The starting design was a 113-residue nanobody directed at an acyl carrier protein from Rhodobacterales.

Starting nanobody: QVQLQESGGGLVQPGGSLRLSCAASGTPLSLYILGWYRQAPGKERELVASIFLSGRTRYAESVEGRFTISRDNVKNTLYLQMNSLKPEDTAMYYCRDYSSSSWGQGTQVTVSS

Target: MSSIATITTSIAKVRSDLDPEWLEPDTRMRADLGLTSIDLLNVLALVTQSIGKKIMYEPLLLPEGKPRAELTIGELAAFVDDNLDAAEPDVVAM

Predicted structure:
Amino acid sequence: MSSIATITTSIAKVRSDLDPEWLEPDTRMRADLGLTSIDLLNVLALVTQSIGKKIMYEPLLLPEGKPRAELTIGELAAFVDDNLDAAEPDVVAM
Amino acid sequence: QVQLQESGGGLVQPGGSLRLSCAASGTPLSLYILGWYRQAPGKERELVASIFLSGRTRYAESVEGRFTISRDNVKNTLYLQMNSLKPEDTAMYYCRDYSSSSWGQGTQVTVSS
Repeated sequence: MSSIATITTSIAKVRSDLDPEWLEPDTRMRADLGLTSIDLLNVLALVTQSIGKKIMYEPLLLPEGKPRAELTIGELAAFVDDNLDAAEPDVVAM
Repeated sequence: QVQLQESGGGLVQPGGSLRLSCAASGTPLSLYILGWYRQAPGKERELVASIFLSGRTRYAESVEGRFTISRDNVKNTLYLQMNSLKPEDTAMYYCRDYSSSSWGQGTQVTVSS
């Protein structure tokens, strides 16, 4: 499953009123979807659970120590992809 | 919970136009992310267009450039302007948020020469 698909699936689990087919890389999490900060943290937890690797989201959420005003699905997906090689698997085999 | 009623369908020639309406009651449409869906006979229902809380819109590739979704918060009504209609646009059209457990009656669009 791609990072985009993982993220859109995770959003739909947090917000069951959202059709994953409505969600595209340039979709804005606050302005378009009305996601709260807590909603976003829940989405990130589900993404982490789905991919099975810890990712440190602080650089994404607090660029230069400041909260970002907005986040697109594509920006999150790119961050996840860029950080997969930097994160060690939490579980080698199940 | 918002209640939605579709109207504005009809019979039209290829290349023609129609404007579908989706009247809402119960709550303001501005609180919902909404879409138009369609279902042709023997096919699965498909998302045609969506409008987000910001007013940003999305379209299925098959209708992009021809259809326009819009929202009038004063009239509490969602619209689908359909231009350059093709026979393959023939379907029952529905407005809805994704989580609704039931579909309304819809409004029939038939594009035939």

All structures and binding outcomes here were computed, not measured. Numbering runs sequentially along each chain, without an antibody scheme, and all mutations were in the binder.

The nanobody surrounded target Trp22 with Ile33, Tyr37, Leu47, Ser50, Phe52 and Tyr98. Its CDR2 loop also met an acidic patch, where Ser54, Arg56 and Arg58 engaged target Glu24, Asp26 and Asp32.

## Trial 1: F52I

F52I ranked far lower than the starting design, which remained the parent sequence. Binder Phe52 had rested against target Trp22, Asp32 and Leu33, and the variant could not be placed reliably. A branched aliphatic side chain probably could not replace the ring's broad, flat surface.

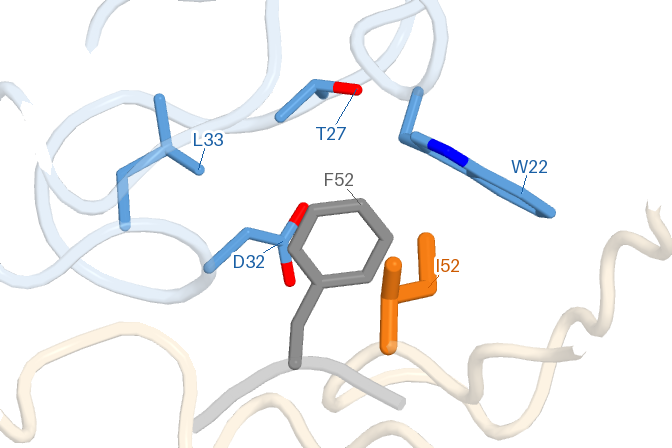
F52I is shown near target Trp22, Asp32 and Leu33, with the old side chain gray, the new one orange and target residues blue. Each close-up shows one of several predicted models, with close polar atoms joined by dashes; some don't hold up in repeat predictions, and the text doesn't count them.

## Trial 2: L34N and R58M

Together, L34N and R58M were computed to be strongly unfavorable. Binder Leu34 had only grazed target Trp22, whereas Arg58 had formed a salt bridge with target Glu24. No convincing complex emerged. The lost charge was the likelier cause, although this trial alone could not separate the mutations.

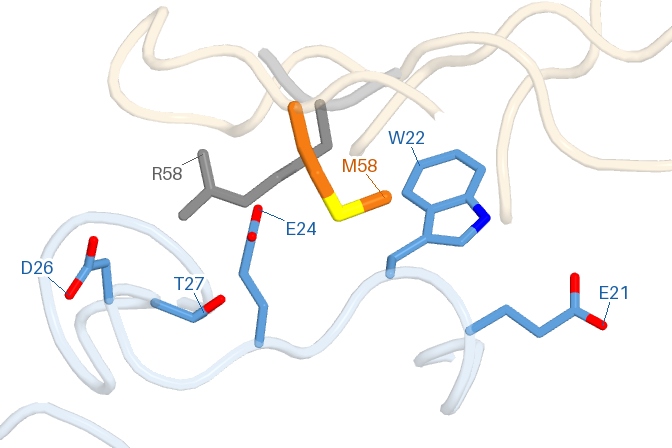
R58M is shown with target Glu21, Trp22, Glu24 and Asp26.

## Trial 3: R58M

R58M alone was expected to give a much weaker binder, again with no dependable placement. This mutation was therefore sufficient to do the damage. Methionine is long and flexible but neutral, suggesting that target Glu24 needed an opposing charge more than a packing partner.

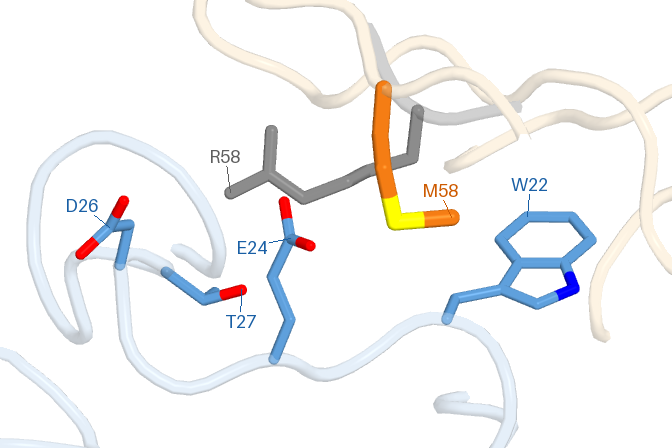
R58M is shown beside target Trp22, Glu24, Asp26 and Thr27.

## Trial 4: Y32H and Y98G

With Y32H and Y98G, predicted affinity was higher, and both entered the parent sequence. Binder position 32 made no lasting contact before or after. In CDR3, Tyr98 had covered target Asp17 through Pro20 and Trp22, while Gly98 merely brushed target Asp17 and Leu18. The contacts did not explain the gain, and neither mutation could be credited alone.

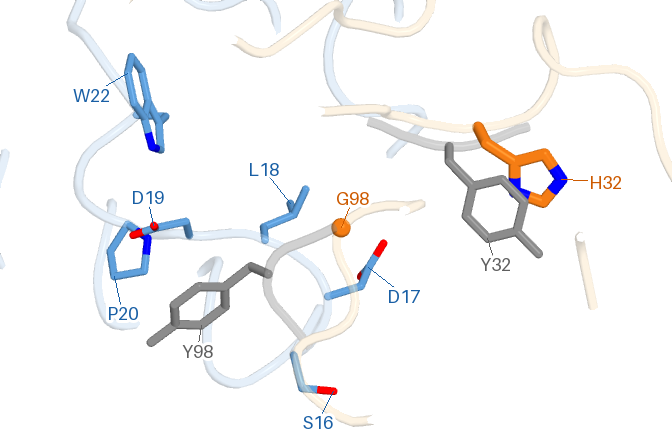
Y98G and Y32H are shown with target Ser16 through Pro20 and Trp22.

## Trial 5: G98R and S99N

The G98R and S99N variant ranked far lower than the new parent sequence. Binder Arg98 gained a salt bridge to target Asp17 but also approached target Arg15. Asn99, like the serine before it, just skimmed that aspartate. Repulsion between the arginines, or the loss of glycine's flexibility, may have outweighed the new bridge.

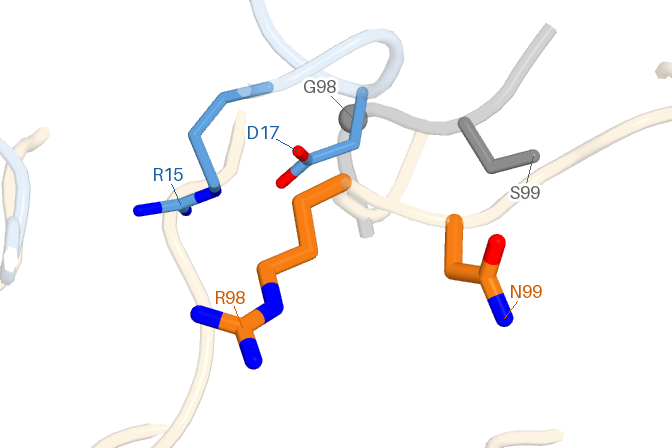
G98R and S99N are shown near target Arg15 and Asp17.

## Trial 6: L34N

On its own, L34N was computed to be favorable and was carried forward. Neither side chain contacted the target consistently, so the effect was presumably indirect. Elsewhere, binder Arg58 exchanged its salt bridge with target Glu24 for a hydrogen bond to target Thr27, while binder Leu47 and Leu53 lost some packing. These shifts offered no clear explanation.

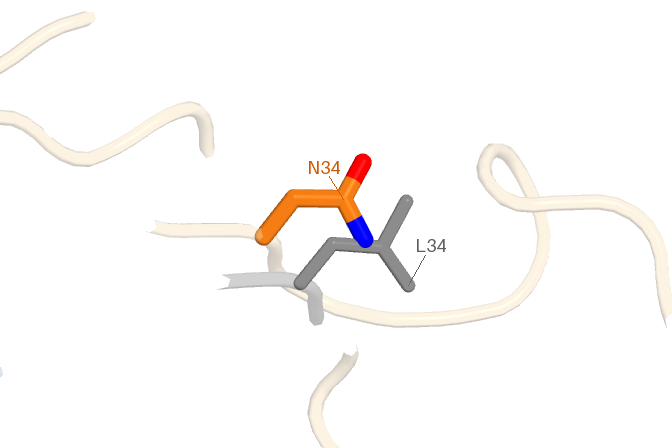
L34N is shown, with no target residue close enough to draw.

## Trial 7: I33F

Predicted affinity was much lower with I33F. In CDR1, Ile33 had nestled against target Trp22 and Leu33, but phenylalanine met target Leu18 instead. Binder Phe52 lost contact with the tryptophan as Leu47 and Arg58 gained it, and Tyr37 lost its hydrogen bond to target Asp19. The larger side chain seemed to push the interface out of register.

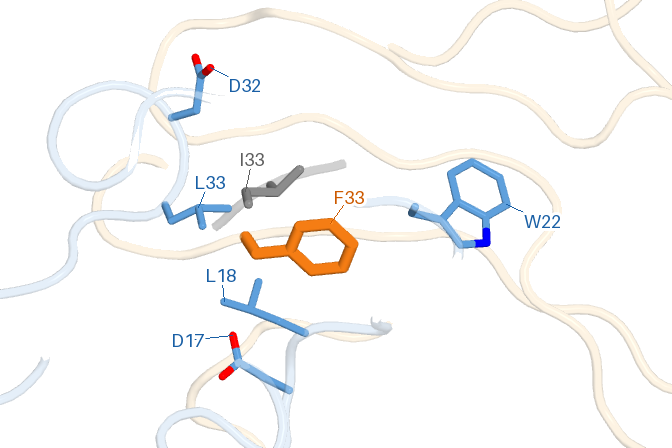
I33F is shown among target Leu18, Trp22 and Leu33.

## Trial 8: S54N

S54N was computed to be highly unfavorable. Binder Ser54 had hydrogen-bonded to target Arg28 and Asp32 and, backbone to backbone, to Ala31. Of these bonds, asparagine kept only that to Asp32, and neighboring binder Leu53 lost its backbone bond to the same aspartate. Serine's small hydroxyl probably fitted this close approach better than a longer amide.

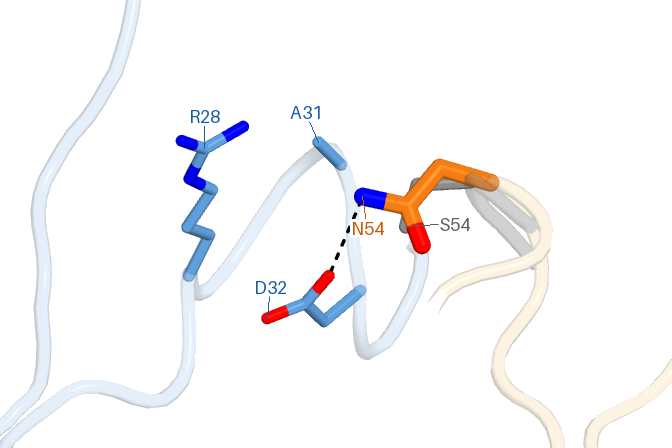
S54N is shown with target Arg28, Ala31 and Asp32.

## Trial 9: R56Y

The R56Y variant was expected to be a far weaker binder. Binder Arg56 had formed salt bridges with target Asp26 and Asp32, despite lying near target Arg28. Tyrosine made only glancing contact with these residues. Pairing with the acids apparently mattered more than relieving the nearby repulsion.

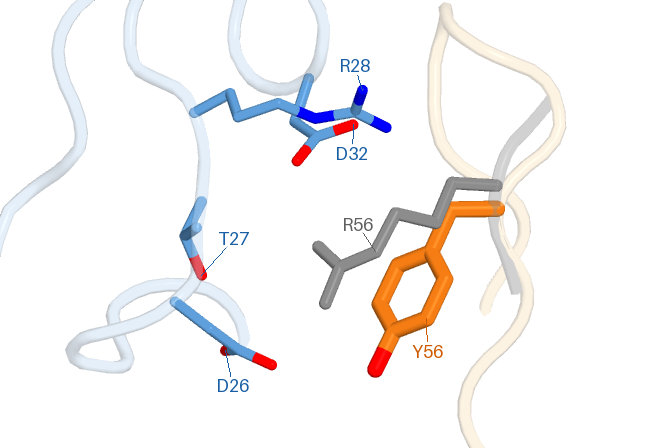
R56Y is shown beside target Asp26, Arg28 and Asp32.

## Trial 10: L53I and R56Y

L53I combined with R56Y also ranked far lower. The salt bridges disappeared again, and binder Ile53 lacked leucine's backbone hydrogen bond to target Asp32. Because R56Y alone had caused a large drop, the pair revealed little about isoleucine itself.

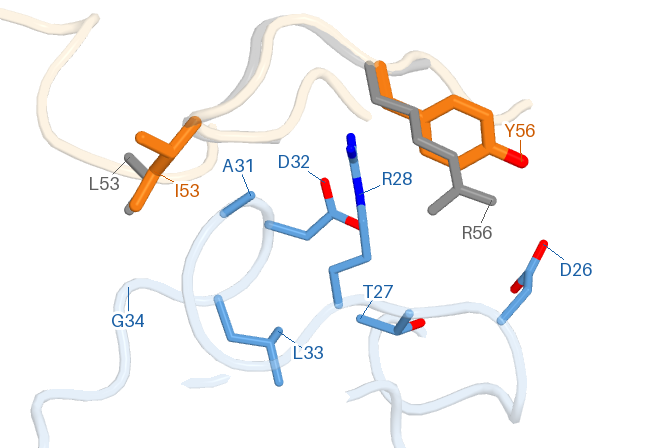
R56Y and L53I are shown with target Asp26, Arg28, Asp32 and Leu33.

## Trial 11: I33V, F52Y and R58K

The variant carrying I33V, F52Y and R58K was expected to be a stronger binder and became the parent sequence. Binder Val33 stayed against target Trp22 but released target Leu33. Tyr52 preserved the ring's packing and added a hydrogen bond to the Trp22 backbone, previously a partner of binder Arg58. Lys58 gave up that bond and the one to target Thr27, but formed salt bridges with both target Glu24 and Asp26. Better-matched polar contacts may have helped, although no mutation was tested alone.

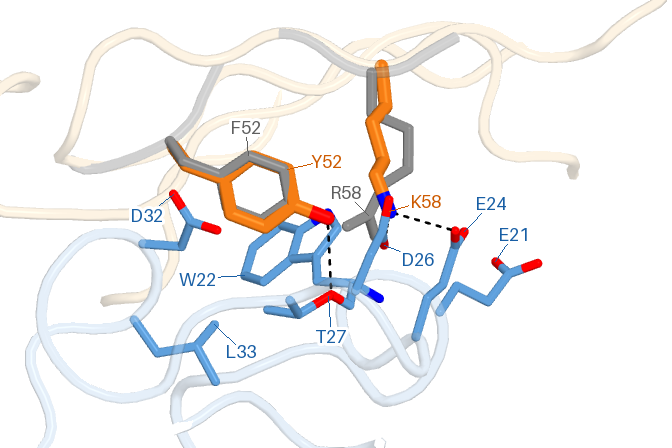
F52Y and R58K are shown with target Trp22, Glu24, Asp26 and Asp32.

## Trial 12: K58Y and G98K

Introducing K58Y and G98K was computed to be very unfavorable, leaving no trustworthy model of the complex. Tyrosine could not supply the charge that binder Lys58 had offered target Glu24 and Asp26. Lysine at binder position 98 may also have fitted poorly where glycine had scarcely reached the target.

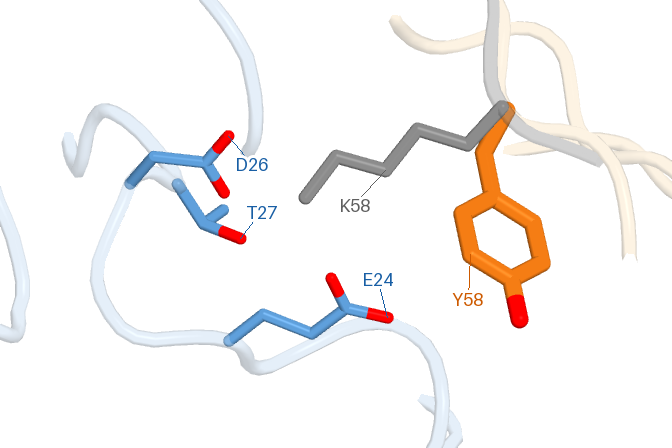
K58Y is overlaid on the earlier design's pose near target Glu24, Asp26 and Thr27.

## Trial 13: Y52F and K58N

Y52F with K58N left predicted affinity far lower. Binder Phe52 retained its packing but lost the hydrogen bond to target Trp22, as did binder Ser50. Asn58 still touched target Glu24, without any salt bridge. Since phenylalanine had served in earlier parent sequences, the missing charge was the more plausible cause.

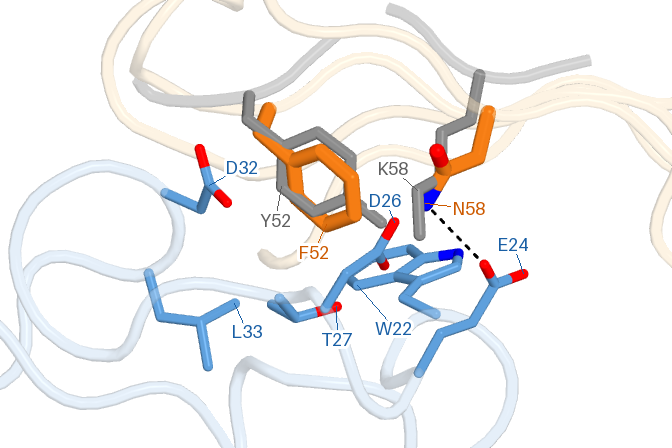
Y52F and K58N are shown near target Trp22, Glu24, Asp26 and Asp32.

## Trial 14: V33L, Y52F and L53I

Combining V33L, Y52F and L53I gave a design that ranked much lower. Binder Leu33 lay against target Leu18 and Leu33, while binder positions 33, 50 and 52 all lost their hold on target Trp22. Ile53 kept the backbone bond to target Asp32. The resemblance to I33F suggested excess bulk at binder position 33, without proving it.

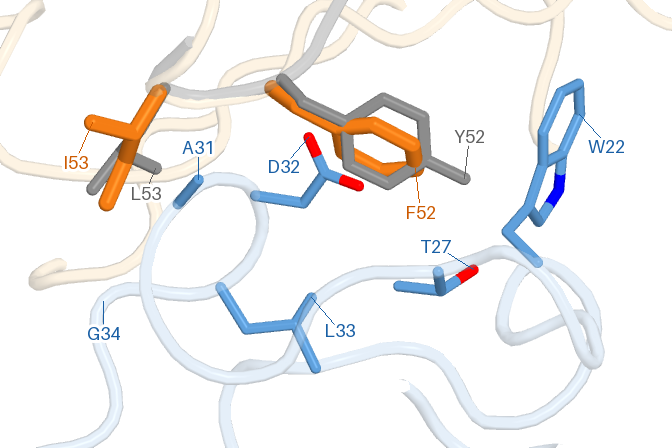
Y52F and L53I are shown with target Trp22, Asp32 and Leu33.

## Trial 15: Y52I and R56P

A much weaker binder was expected from Y52I and R56P, and its position on the target was uncertain. The mutations removed both the ring against target Trp22 and the charge facing target Asp26 and Asp32. Proline may additionally have distorted CDR2.

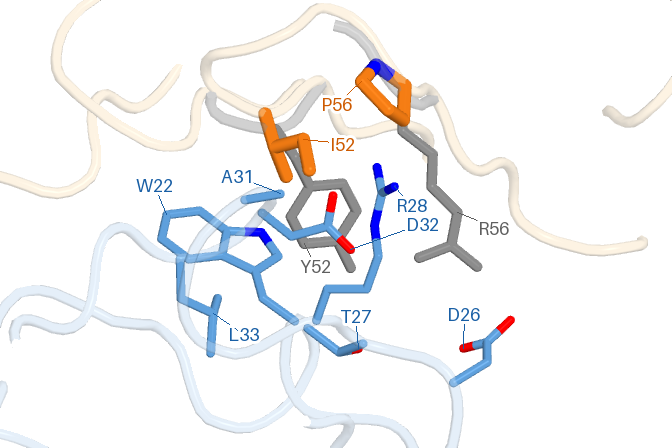
Y52I and R56P are overlaid on the earlier design's pose beside target Trp22, Asp26 and Asp32.

## Trial 16: Y52L and G98Y

Predicted affinity was sharply lower for Y52L with G98Y. Binder Leu52 contacted only target Asp32, and the restored Tyr98 merely grazed target Asp17. Target Trp22 left binder Val33 and met Lys58 and Ala60, while framework contacts with target Asp19 and Glu21 vanished. The nanobody appeared to have slipped, perhaps for want of a ring at position 52.

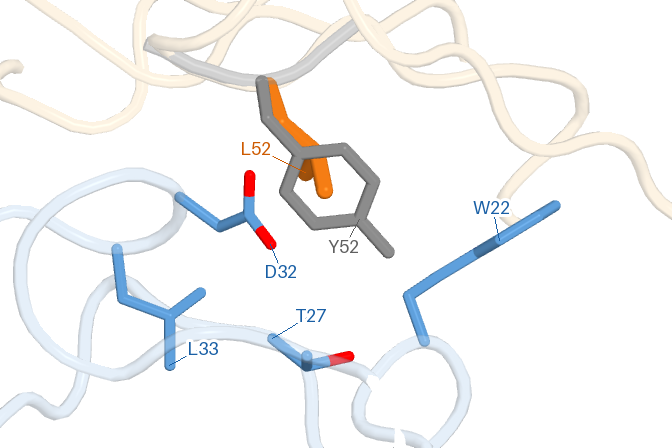
Y52L is shown near target Trp22, Asp32 and Leu33.

## Trial 17: S50T, Y52G and S54L

The combination of S50T, Y52G and S54L was computed to be strongly unfavorable and yielded no credible binding arrangement. Glycine removed the ring beside target Trp22, and leucine's side chain could not hydrogen-bond to target Arg28 or Asp32. Those losses obscured any effect of replacing binder Ser50, which had hydrogen-bonded to the tryptophan.

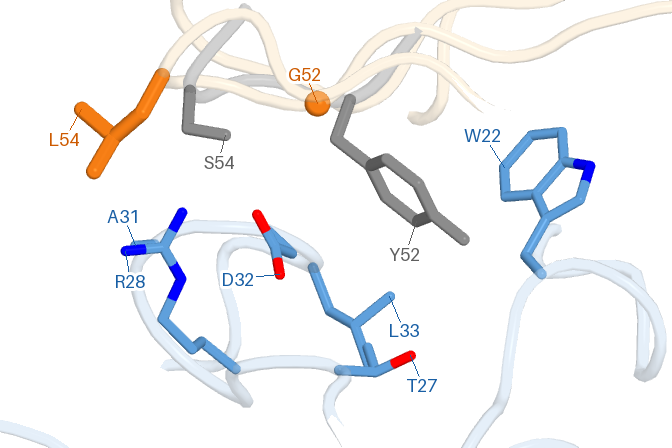
Y52G and S54L are shown with target Trp22, Arg28 and Asp32.

## The final design and what the target wants

The best design came from trial 11 and ranked far higher than the start, with a confidently predicted interface. It carried Y32H, I33V, L34N, F52Y, R58K and Y98G.

Final nanobody: QVQLQESGGGLVQPGGSLRLSCAASGTPLSLHVNGWYRQAPGKERELVASIYLSGRTKYAESVEGRFTISRDNVKNTLYLQMNSLKPEDTAMYYCRDGSSSSWGQGTQVTVSS

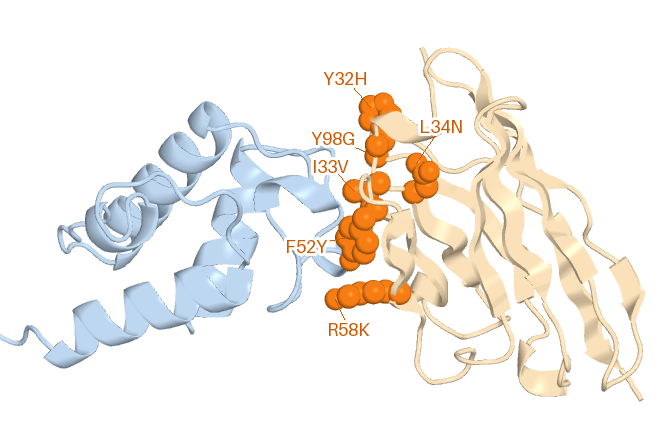
The final complex is shown with the target pale blue, the binder pale orange and side chains that differ from the start as orange spheres.

The predictions favored an interface carried mainly by CDR2. Against target Trp22, they preferred an aromatic ring at binder position 52 and a compact valine or isoleucine at 33, with Ser50 supplying a hydrogen bond. Framework Tyr37 and Leu47 held nearby target Asp19 and Glu21. Around target Ala31 and Asp32, they favored backbone pairing through binder positions 53 and 54, with a small serine at 54. The acidic patch called for positive charges: arginine at binder position 56, and lysine or arginine at 58.

The changes to avoid, by these predictions, were removing the ring at 52, neutralizing 56 or 58, and adding bulk at 33 or 54. Long basic residues at 98 also looked unhelpful, although they were tried only alongside other mutations.